# Trial by Trial: An Antibody Fv Against a Histidine Biosynthesis Protein

The target is a histidine biosynthesis protein from Rhodanobacteraceae: MSVDLRGLNARQLRDLISNAQKRQMELAEENVKQVRERCLKLISDEGLTFDQVFGQGRPKKPAANGDAGSNKKAVAPKYRNPANPLQTWAGRGKRPKWFSDALADGITEAQMYLG

The starting binder is an antibody Fv, with H: marking the heavy chain, L: the light chain, and numbers running sequentially along each: VH: QVQLQQSGTELMRPGASVKISCKAFGYNFTSHGINWMKQRPGQGLDWIGYIIPRLSSSTNNRKFKGKATLTVDRSSSTAYMELSSLTSEDSAVYYCARTKGEDYGLYYWGQGTLVTVSA VL: DIVLTQSPTYLAVSLGQRATISCRASESVDFKGDSYLHWYQQKPGQPPKLLIYRASNLASGIPARFSGSGSRTDFTLTINPVETDDVATYYCQQSVQLPYTFGSGTKLEIK

Structure prediction before any mutation:
């Protein structure tokens, strides 16, 4: 597919560039999400857990020291988003937006609970 | 006012596929999940699955794996369910429904779509 | 999967009397003090209508003569007094875990 640039004025070219950059960022974010989902599916298909694969040899998760201000071991998450297993919540403080969104979608709190 | 309007009756042959629609009115379609249920004549209800329109992410009852495919079109505020490789066992009324707030009960229901599969 | 067993399958009740419908779950449907058990009414040719959510909460627009009780595995829908408009089939449903499941149904008739 090609885009004919010769018919565009300077303002139209700026808008095209801006929109293309925005779309490029969106595609990059989607690719990261797709790779994450494939990794989680591979782990699950092998009968393993995320922590078994990624927890060894590293003291903290990508959410980097989510227990800042505590001098004890990190608090285990109590909830996980079924639609994105990397979104977790310890069950303290303000509800994350993803938790409220899941409830609005009809996903019950019990379904998100990790025990 | 929240309303779910389903497509009309489908008369189908074995082996065909059918796509049923559920158009949402009166609310932000991407803010709430859509559940699908099957009810055979004179029988109870089976939960087929739900789809999250914001994410185009679905979760199906394994009983319907390979049978039912859930999709959405956000631009038309419409959820779809496609039934493949139809048999007489697929003859039923199909419903879409959603919850209201955090009550977890299915408060809003479509009117139902009858699918009849006959040789 | 959680199996919901309703009893009786058929129930005949005189107008003005009390109807009691039971739903038993094969495992607890409770989570943190809430029971994720809902009741629906369905008349022929119509979709189910939510009556009671989370065991005992009356859904919007439902008459107070409907009530629900119970916890964990044993639940009851009560209709008192029964009116002619209550002729229908009643279903329980759990949402504590996937897949969501429905009870086998109880058909209410007037004597």
């Amino acid at each position: 597919m090609s885009v004919d640039l010769r018919g565009l004025n300077a303002r139209q070219l700026r808008d095209l560039i801006s929109n293309a950059q925005k779309r490029q960022m969106e595609l990059a974010e989607e690719n990261v999400k797709q790779v994450r989902e494939r990794c989680l599916k591979l782990i699950s298909d092998e009968g393993l857990t995320f922590d078994q694969v990624f927890g060894q040899g590293r003291p903290k998760k990508p959410a980097a020291n989510g227990d800042a201000g505590s001098n004890k071991k990190a608090v285990a998450p109590k909830y996980r988003n079924p639609a994105n297993p990397l979104q977790t919540w310890a069950g303290r403080g303000k509800r994350p937006k993803w938790f409220s969104d899941a409830l609005a979608d009809g996903i019950t709190e019990a379904q998100m609970y990790l025990g | 006012q929240v309303q779910l309007q389903q497509s009309g009756t489908e008369l189908m042959r074995p082996g065909a596929s059918v796509k049923i629609s559920c158009k949402a009115f009166g609310y932000n379609f991407t803010s709430h999940g859509i559940n699908w249920m099957k009810q055979r004549p004179g029988q109870g209800l089976d939960w087929i699955g739900y789809i999250i329109p914001r994410l185009s992410s679905s979760t199906n009852n394994r009983k319907f794996k390979g049978k039912a495919t859930l999709t959405v079109d956000r631009s038309s505020s419409t959820a779809y369910m496609e039934l493949s490789s139809l048999t007489s066992e697929d003859s039923a009324v199909y419903y879409c429904a959603r919850t209201k707030g955090e009550d977890y009960g299915l408060y809003y229901w479509g009117q139902g779509t009858l699918v009849t599969v006959s040789a | 999967d959680i199996v919901l067993t309703q009893s009786p399958t058929y129930l005949a009740v005189s107008l003005g009397q009390r109807a009691t419908i039971s739903c038993r779950a094969s495992e607890s449907v409770d989570f943190k003090g809430d029971s994720y058990l809902h009741w629906y009414q369905q008349k022929p040719g119509q979709p189910p209508k939510l009556l009671i959510y989370r065991a005992s909460n009356l859904a919007s627009g439902i008459p107070a003569r409907f009530s629900g009780s119970g916890s964990r595995t044993d639940f009851t829908l009560t209709i008192n007094p029964v009116e002619t408009d209550d002729v229908a089939t009643y279903y329980c449903q759990q949402s504590v875990q996937l897949p969501y499941t429905f009870g086998s149904g109880t058909k209410l008739e007037i004597k």

Every structure here is computed, and every change in binding is a model's prediction from how it judges each variant's interface, not a measurement.

## Trial 1: H:R54N with H:E102D

H:R54N with H:E102D — predicted call: far worse. The starting design remains the best design so far. In it, H:R54 in CDR-H2 lies against target D101 and forms a salt bridge with target D105, while H:E102 in CDR-H3 pairs with target R95 and rests on target L103. With both substitutions in place, the model can't settle on a trustworthy placement for the binder. Asparagine gives up the positive charge, and aspartate keeps its negative charge on a shorter side chain, so either may weaken a salt bridge. The pair can't tell us which matters more.

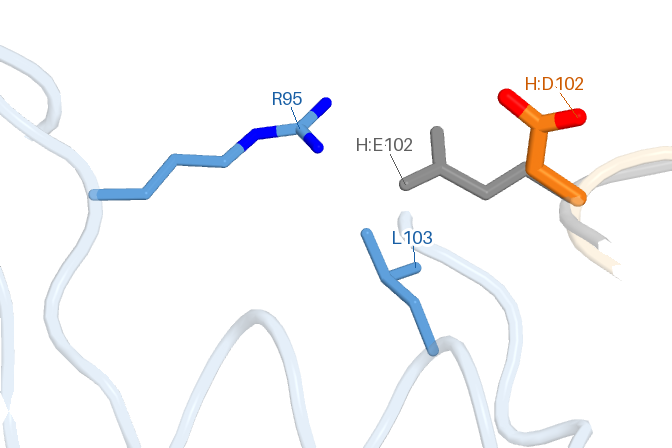
Close-up of H:E102D laid onto the earlier design's pose, with the old side chain in gray, the new one in orange, and target R95 and L103 in blue. These views use one predicted model apiece and draw its polar contacts as dashes; the description keeps to bonds found in a majority of the models.

## Trial 2: H:T99K

Carrying H:T99K, the binder is predicted to form a far weaker interaction with the target than the best design so far, which stays unchanged. H:T99 sits in CDR-H3, where its small side chain rests against target G106. With lysine there, no reliable pose emerges. A likely reason is size and charge: a long, charged side chain replaces a compact one at a close contact.

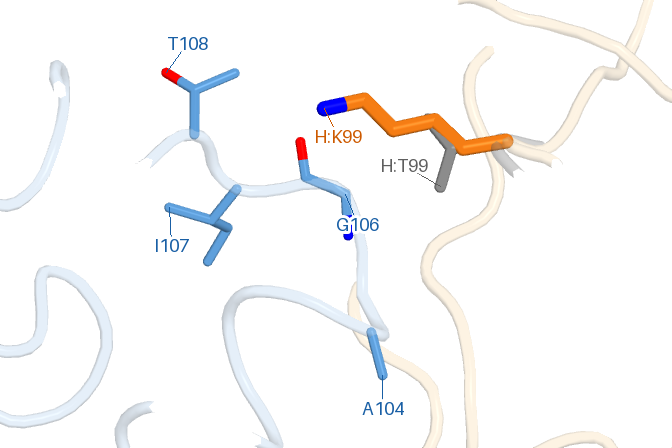
Close-up of H:T99K laid onto the earlier design's pose, with target A104, G106, I107 and T108.

## Trial 3: H:R54Q

Scored H:R54Q. Predicted verdict: a large loss, and the substitution is dropped. This time position 54 changes alone. The arginine's packing on target D101 and its salt bridge with target D105 are the contacts at stake, and the model no longer places the binder with confidence. Glutamine is polar and fairly long, but it has no charge. That suggests positive charge matters here, beside two acidic target residues.

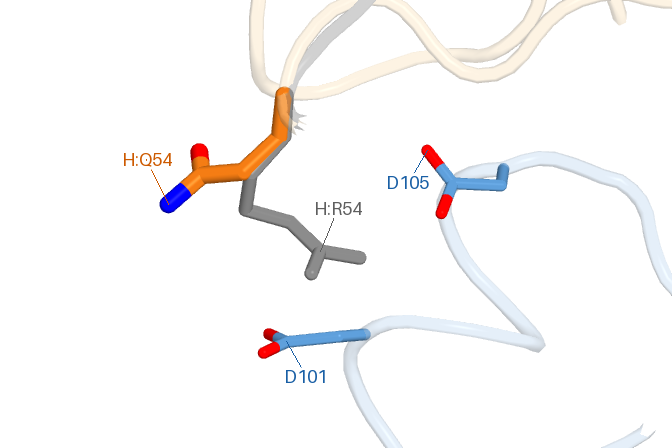
Close-up of H:R54Q laid onto the earlier design's pose, with target D101 and D105.

## Trial 4: H:Y104F

H:Y104F — predicted call: better. It becomes the best design so far, and F104 is carried forward. In CDR-H3, the tyrosine packs on target L103 and T108, and its side chain hydrogen-bonds to the backbone of target E109. Phenylalanine gives up that hydrogen bond but keeps both packing contacts and adds target G106. Elsewhere, H:L55 now packs on target A83. The less polar ring may simply suit this largely nonpolar patch better, enough to outweigh the lost bond.

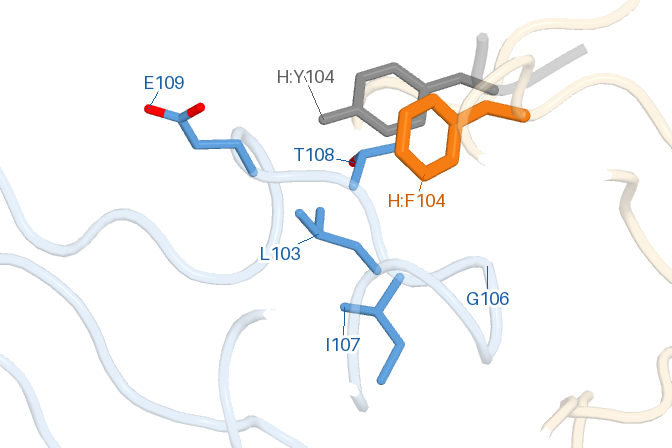
Close-up of H:Y104F, with target L103, G106, I107, T108 and E109.

## Trial 5: H:G33K with H:F104D

Carrying H:G33K and H:F104D, the binder is predicted to interact far more weakly than the best design so far, so neither substitution is kept. H:G33, in CDR-H1, meets target D105 through backbone hydrogen bonds. H:F104 packs on target L103, G106 and T108. The double variant has no dependable pose. Aspartate puts a charge where an aromatic ring was packing, and lysine adds bulk where glycine has no side chain; either could be harmful, and the trial doesn't separate them.

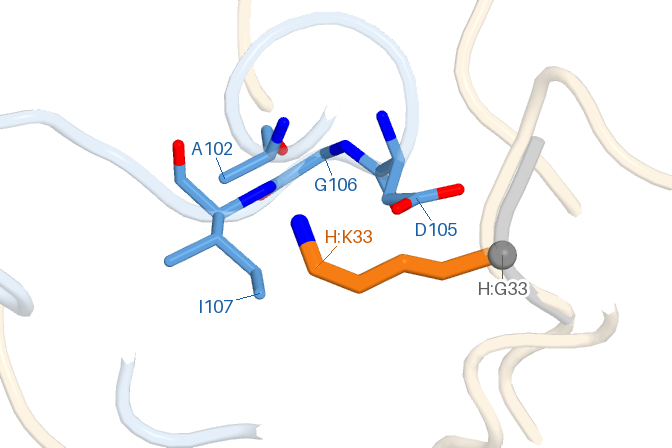
Close-up of H:G33K laid onto the earlier design's pose, with target A102, D105, G106 and I107.

## Trial 6: H:G33S

Scored H:G33S. Predicted verdict: a large loss; the best design so far keeps its glycine. Here position 33 is tested alone, with a much smaller change than lysine. Even so, the model loses confidence in how the binder sits, and the backbone bonds to target D105 can't be counted on. Serine is small and polar, so the inference is that there may be little room for any side chain at this spot.

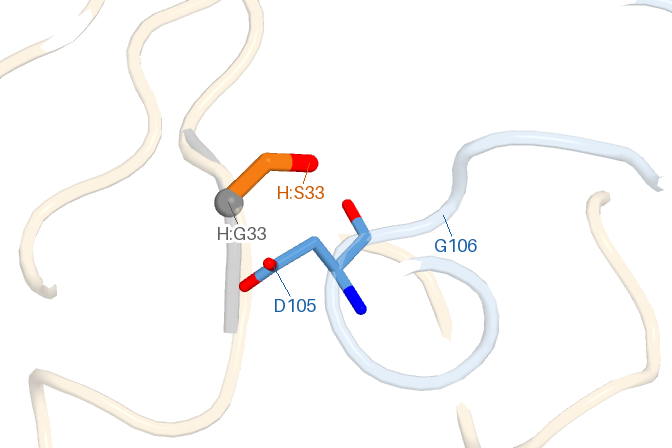
Close-up of H:G33S laid onto the earlier design's pose, with target D105 and G106.

## Trial 7: H:T30A

H:T30A — predicted call: no real difference. The best design so far stays as it is. H:T30 is in CDR-H1 but has no steady contact with the target. Alanine makes only a faint contact with target D105. With so little interaction before or after, trimming this side chain would be expected to matter little.

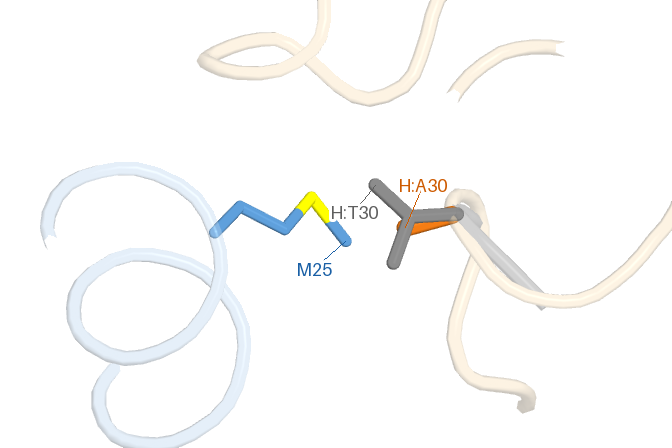
Close-up of H:T30A, with the old binder laid onto the new pose and target M25 drawn.

## Trial 8: H:T99K

Carrying H:T99K, now alongside F104, the binder is again predicted to bind far more weakly than the best design so far. Threonine stays. The question is whether the new phenylalanine makes lysine tolerable beside target G106, and the prediction says no: once more there is no credible pose. The same inference holds in both backgrounds, that a long, charged side chain suits this close contact poorly.

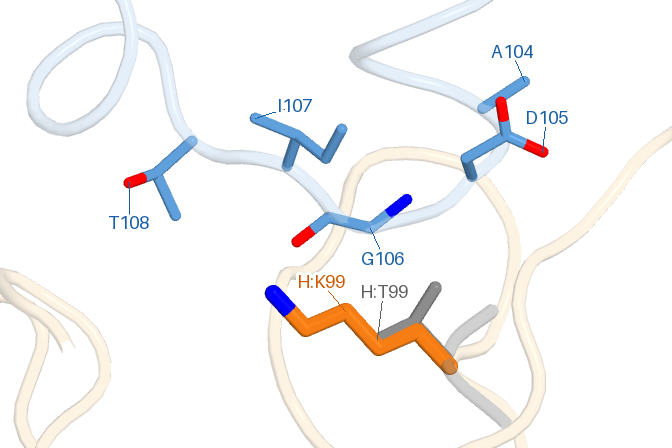
Close-up of H:T99K laid onto the earlier design's pose, with target A104, D105, G106, I107 and T108.

## Trial 9: L:D34N with L:S95N

Scored L:D34N with L:S95N. Predicted verdict: a gain, and both substitutions join the best design so far. L:D34, in CDR-L1, has no steady target contact, and neither does its asparagine replacement. L:S95, in CDR-L3, uses its backbone to hydrogen-bond with target T108 and Q111, and N95 does the same. Meanwhile L:L98 loses its packing on target Q111, and L:Y100 loses a hydrogen bond to the backbone of target G106. The contacts don't explain the improvement, and we can't divide the credit between the two.

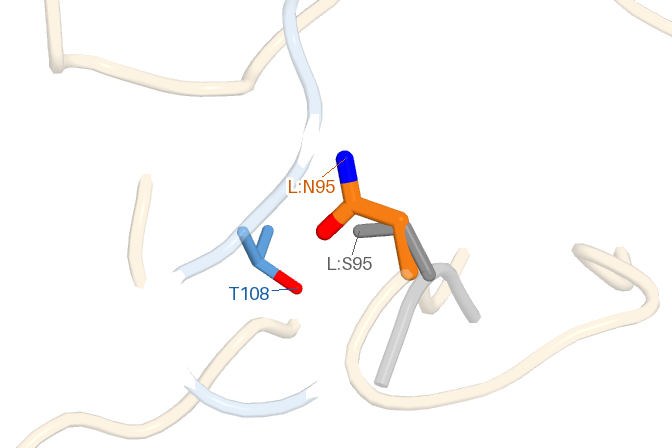
Close-up of L:S95N, with target T108.

## Trial 10: H:I52R

H:I52R — predicted call: better. R52 is carried forward in the new best design so far. In CDR-H2, isoleucine packs on target D105. Arginine still packs there, adds target A102 and I107, and forms a salt bridge with D105. Nearby, H:R54 gains a salt bridge with target D101 and a hydrogen bond to its backbone, while L:L98 regains its packing on target Q111. H:G33 loses one of its backbone bonds to D105 but keeps another. Opposite charge offers a plausible reason: a positive side chain suits this acidic patch better than a greasy one.

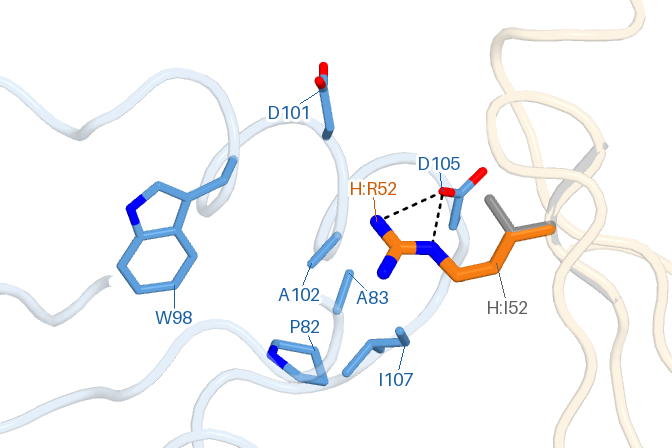
Close-up of H:I52R, with the old binder laid onto the new pose and target P82, A83, W98, D101, A102, D105 and I107.

## Trial 11: H:G33S

Carrying H:G33S beside the new R52, the binder is predicted to form a weaker interaction than the best design so far, so glycine stays. This time there is a pose to inspect. S33 keeps the backbone hydrogen bond to target D105, adds a side-chain bond to that residue's backbone, and packs against it. On paper, that is more contact, yet the prediction is worse. The contact list doesn't say why; crowding from the added side chain is one possibility.

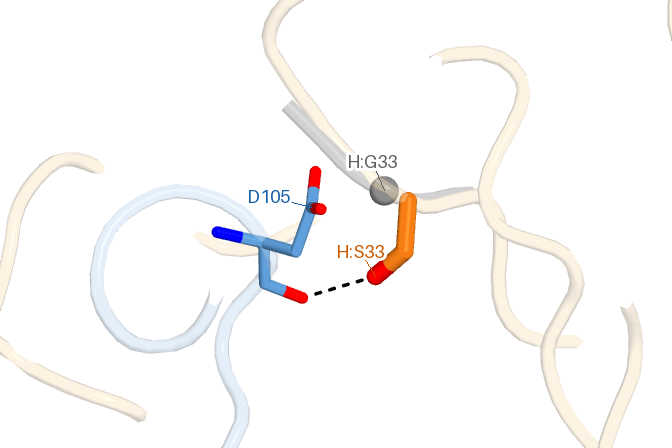
Close-up of H:G33S, with target D105.

## Trial 12: H:S58T

Scored H:S58T. Predicted verdict: neutral, and serine remains in the best design so far. At this CDR-H2 position, the binder's backbone hydrogen-bonds to target S44, and threonine preserves that. Other contacts shift: H:R54 loses its packing and backbone bond at target D101 and its salt bridge with target D105, while H:H32 gains a backbone bond to D105. Because position 58 works through its backbone, a modest side-chain change may matter little there, though the losses at H:R54 make the even result harder to explain.

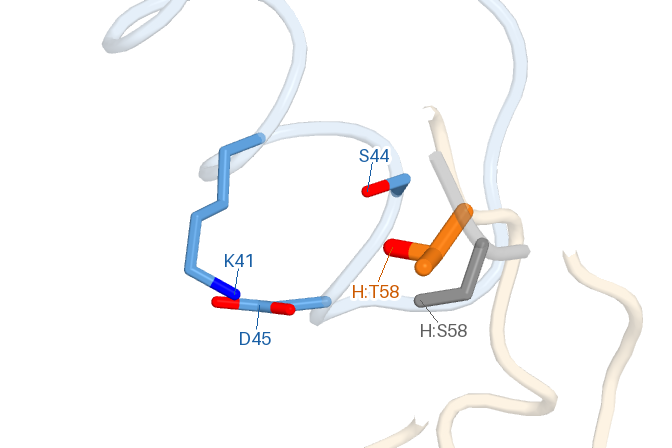
Close-up of H:S58T, with target K41, S44 and D45.

## Trial 13: H:H32F

H:H32F — predicted call: no clear difference. The histidine is retained. In CDR-H1, its side chain hydrogen-bonds to the backbone of target A104. Phenylalanine can't replace that bond and only grazes target A104 and D105. The level outcome suggests that this hydrogen bond contributes little overall, or that the aromatic ring makes up for it.

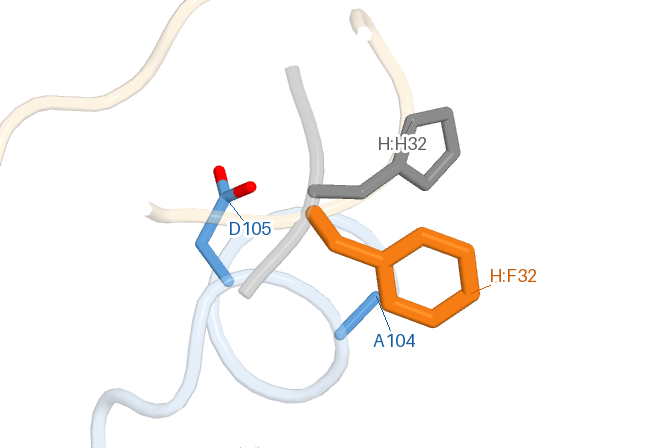
Close-up of H:H32F, with target A104 and D105.

## Trial 14: L:K32Q

Carrying L:K32Q, the binder is predicted to match the best design so far, which keeps its lysine. L:K32, in CDR-L1, packs on target Y113. Glutamine makes only light contact with target K78, Y79 and Y113, while neighboring L:Y36 gains a hydrogen bond to target E109. That new bond may offset the looser packing, and a positive charge doesn't seem essential here.

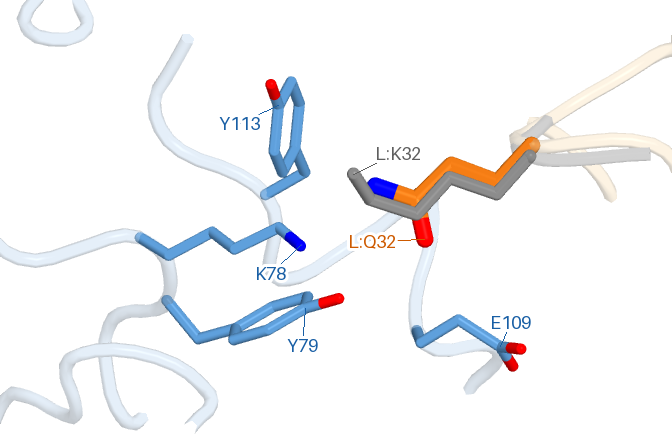
Close-up of L:K32Q, with target K78, Y79, E109 and Y113.

## Trial 15: H:G33K with L:Q97H

Scored H:G33K with L:Q97H. Predicted verdict: a large loss, and neither substitution is kept. H:G33 still offers its backbone hydrogen bond to target D105, while L:Q97, in CDR-L3, has only slight contact with target Q111. The paired variant yields no pose worth trusting. Lysine's bulk at the glycine position is the likelier problem, given what serine does there, but the pair doesn't prove it.

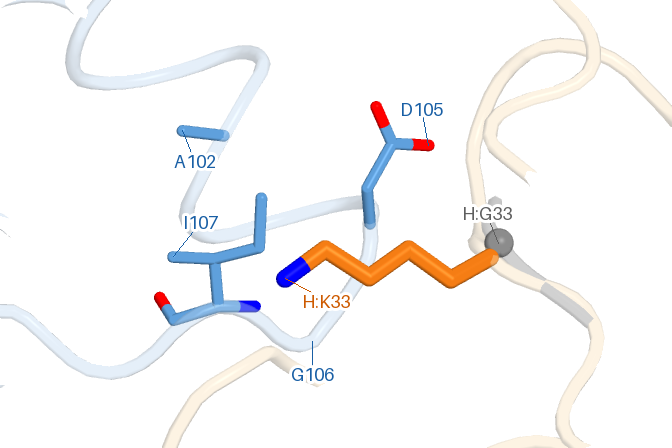
Close-up of H:G33K laid onto the earlier design's pose, with target A102, D105, G106 and I107.

## The final design and what this target wants

The overall best is the design from trial 10, carrying H:Y104F, L:D34N, L:S95N and H:I52R, and it is predicted to bind far better than the start: VH: QVQLQQSGTELMRPGASVKISCKAFGYNFTSHGINWMKQRPGQGLDWIGYIRPRLSSSTNNRKFKGKATLTVDRSSSTAYMELSSLTSEDSAVYYCARTKGEDFGLYYWGQGTLVTVSA VL: DIVLTQSPTYLAVSLGQRATISCRASESVDFKGNSYLHWYQQKPGQPPKLLIYRASNLASGIPARFSGSGSRTDFTLTINPVETDDVATYYCQQNVQLPYTFGSGTKLEIK

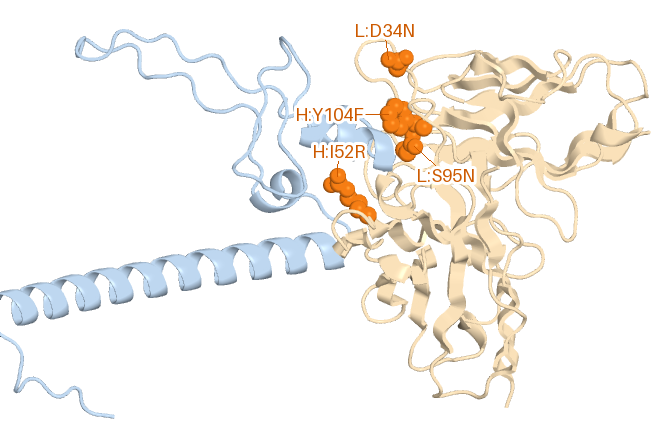
The whole final complex, with the target in pale blue, the binder in pale orange, and side chains that differ from the start as orange spheres.

The predictions favor a binder that meets target D101 and D105 with positive charge. Arginine at H:54 looks important, since neutral glutamine alone is far worse, and arginine at H:52 improves on isoleucine. Around target L103, G106 and T108, they favor an aromatic, nonpolar side chain at H:104. Keep H:99 small, because lysine fails there in both backgrounds. Keep glycine at H:33: serine is predicted to be worse twice, and lysine appears only in losing pairs.

H:E102 pairs with target R95 and is worth preserving, though its shorter replacement was never tested alone. On the light chain, asparagines at L:34 and L:95 are favored only as a pair, for reasons the contacts leave open. Positions H:30, H:32, H:58 and L:32 look tolerant of the single changes tried. The main things to avoid are losing positive charge opposite the acidic patch and forcing bulk into close contacts. Whether the final design really binds remains unknown.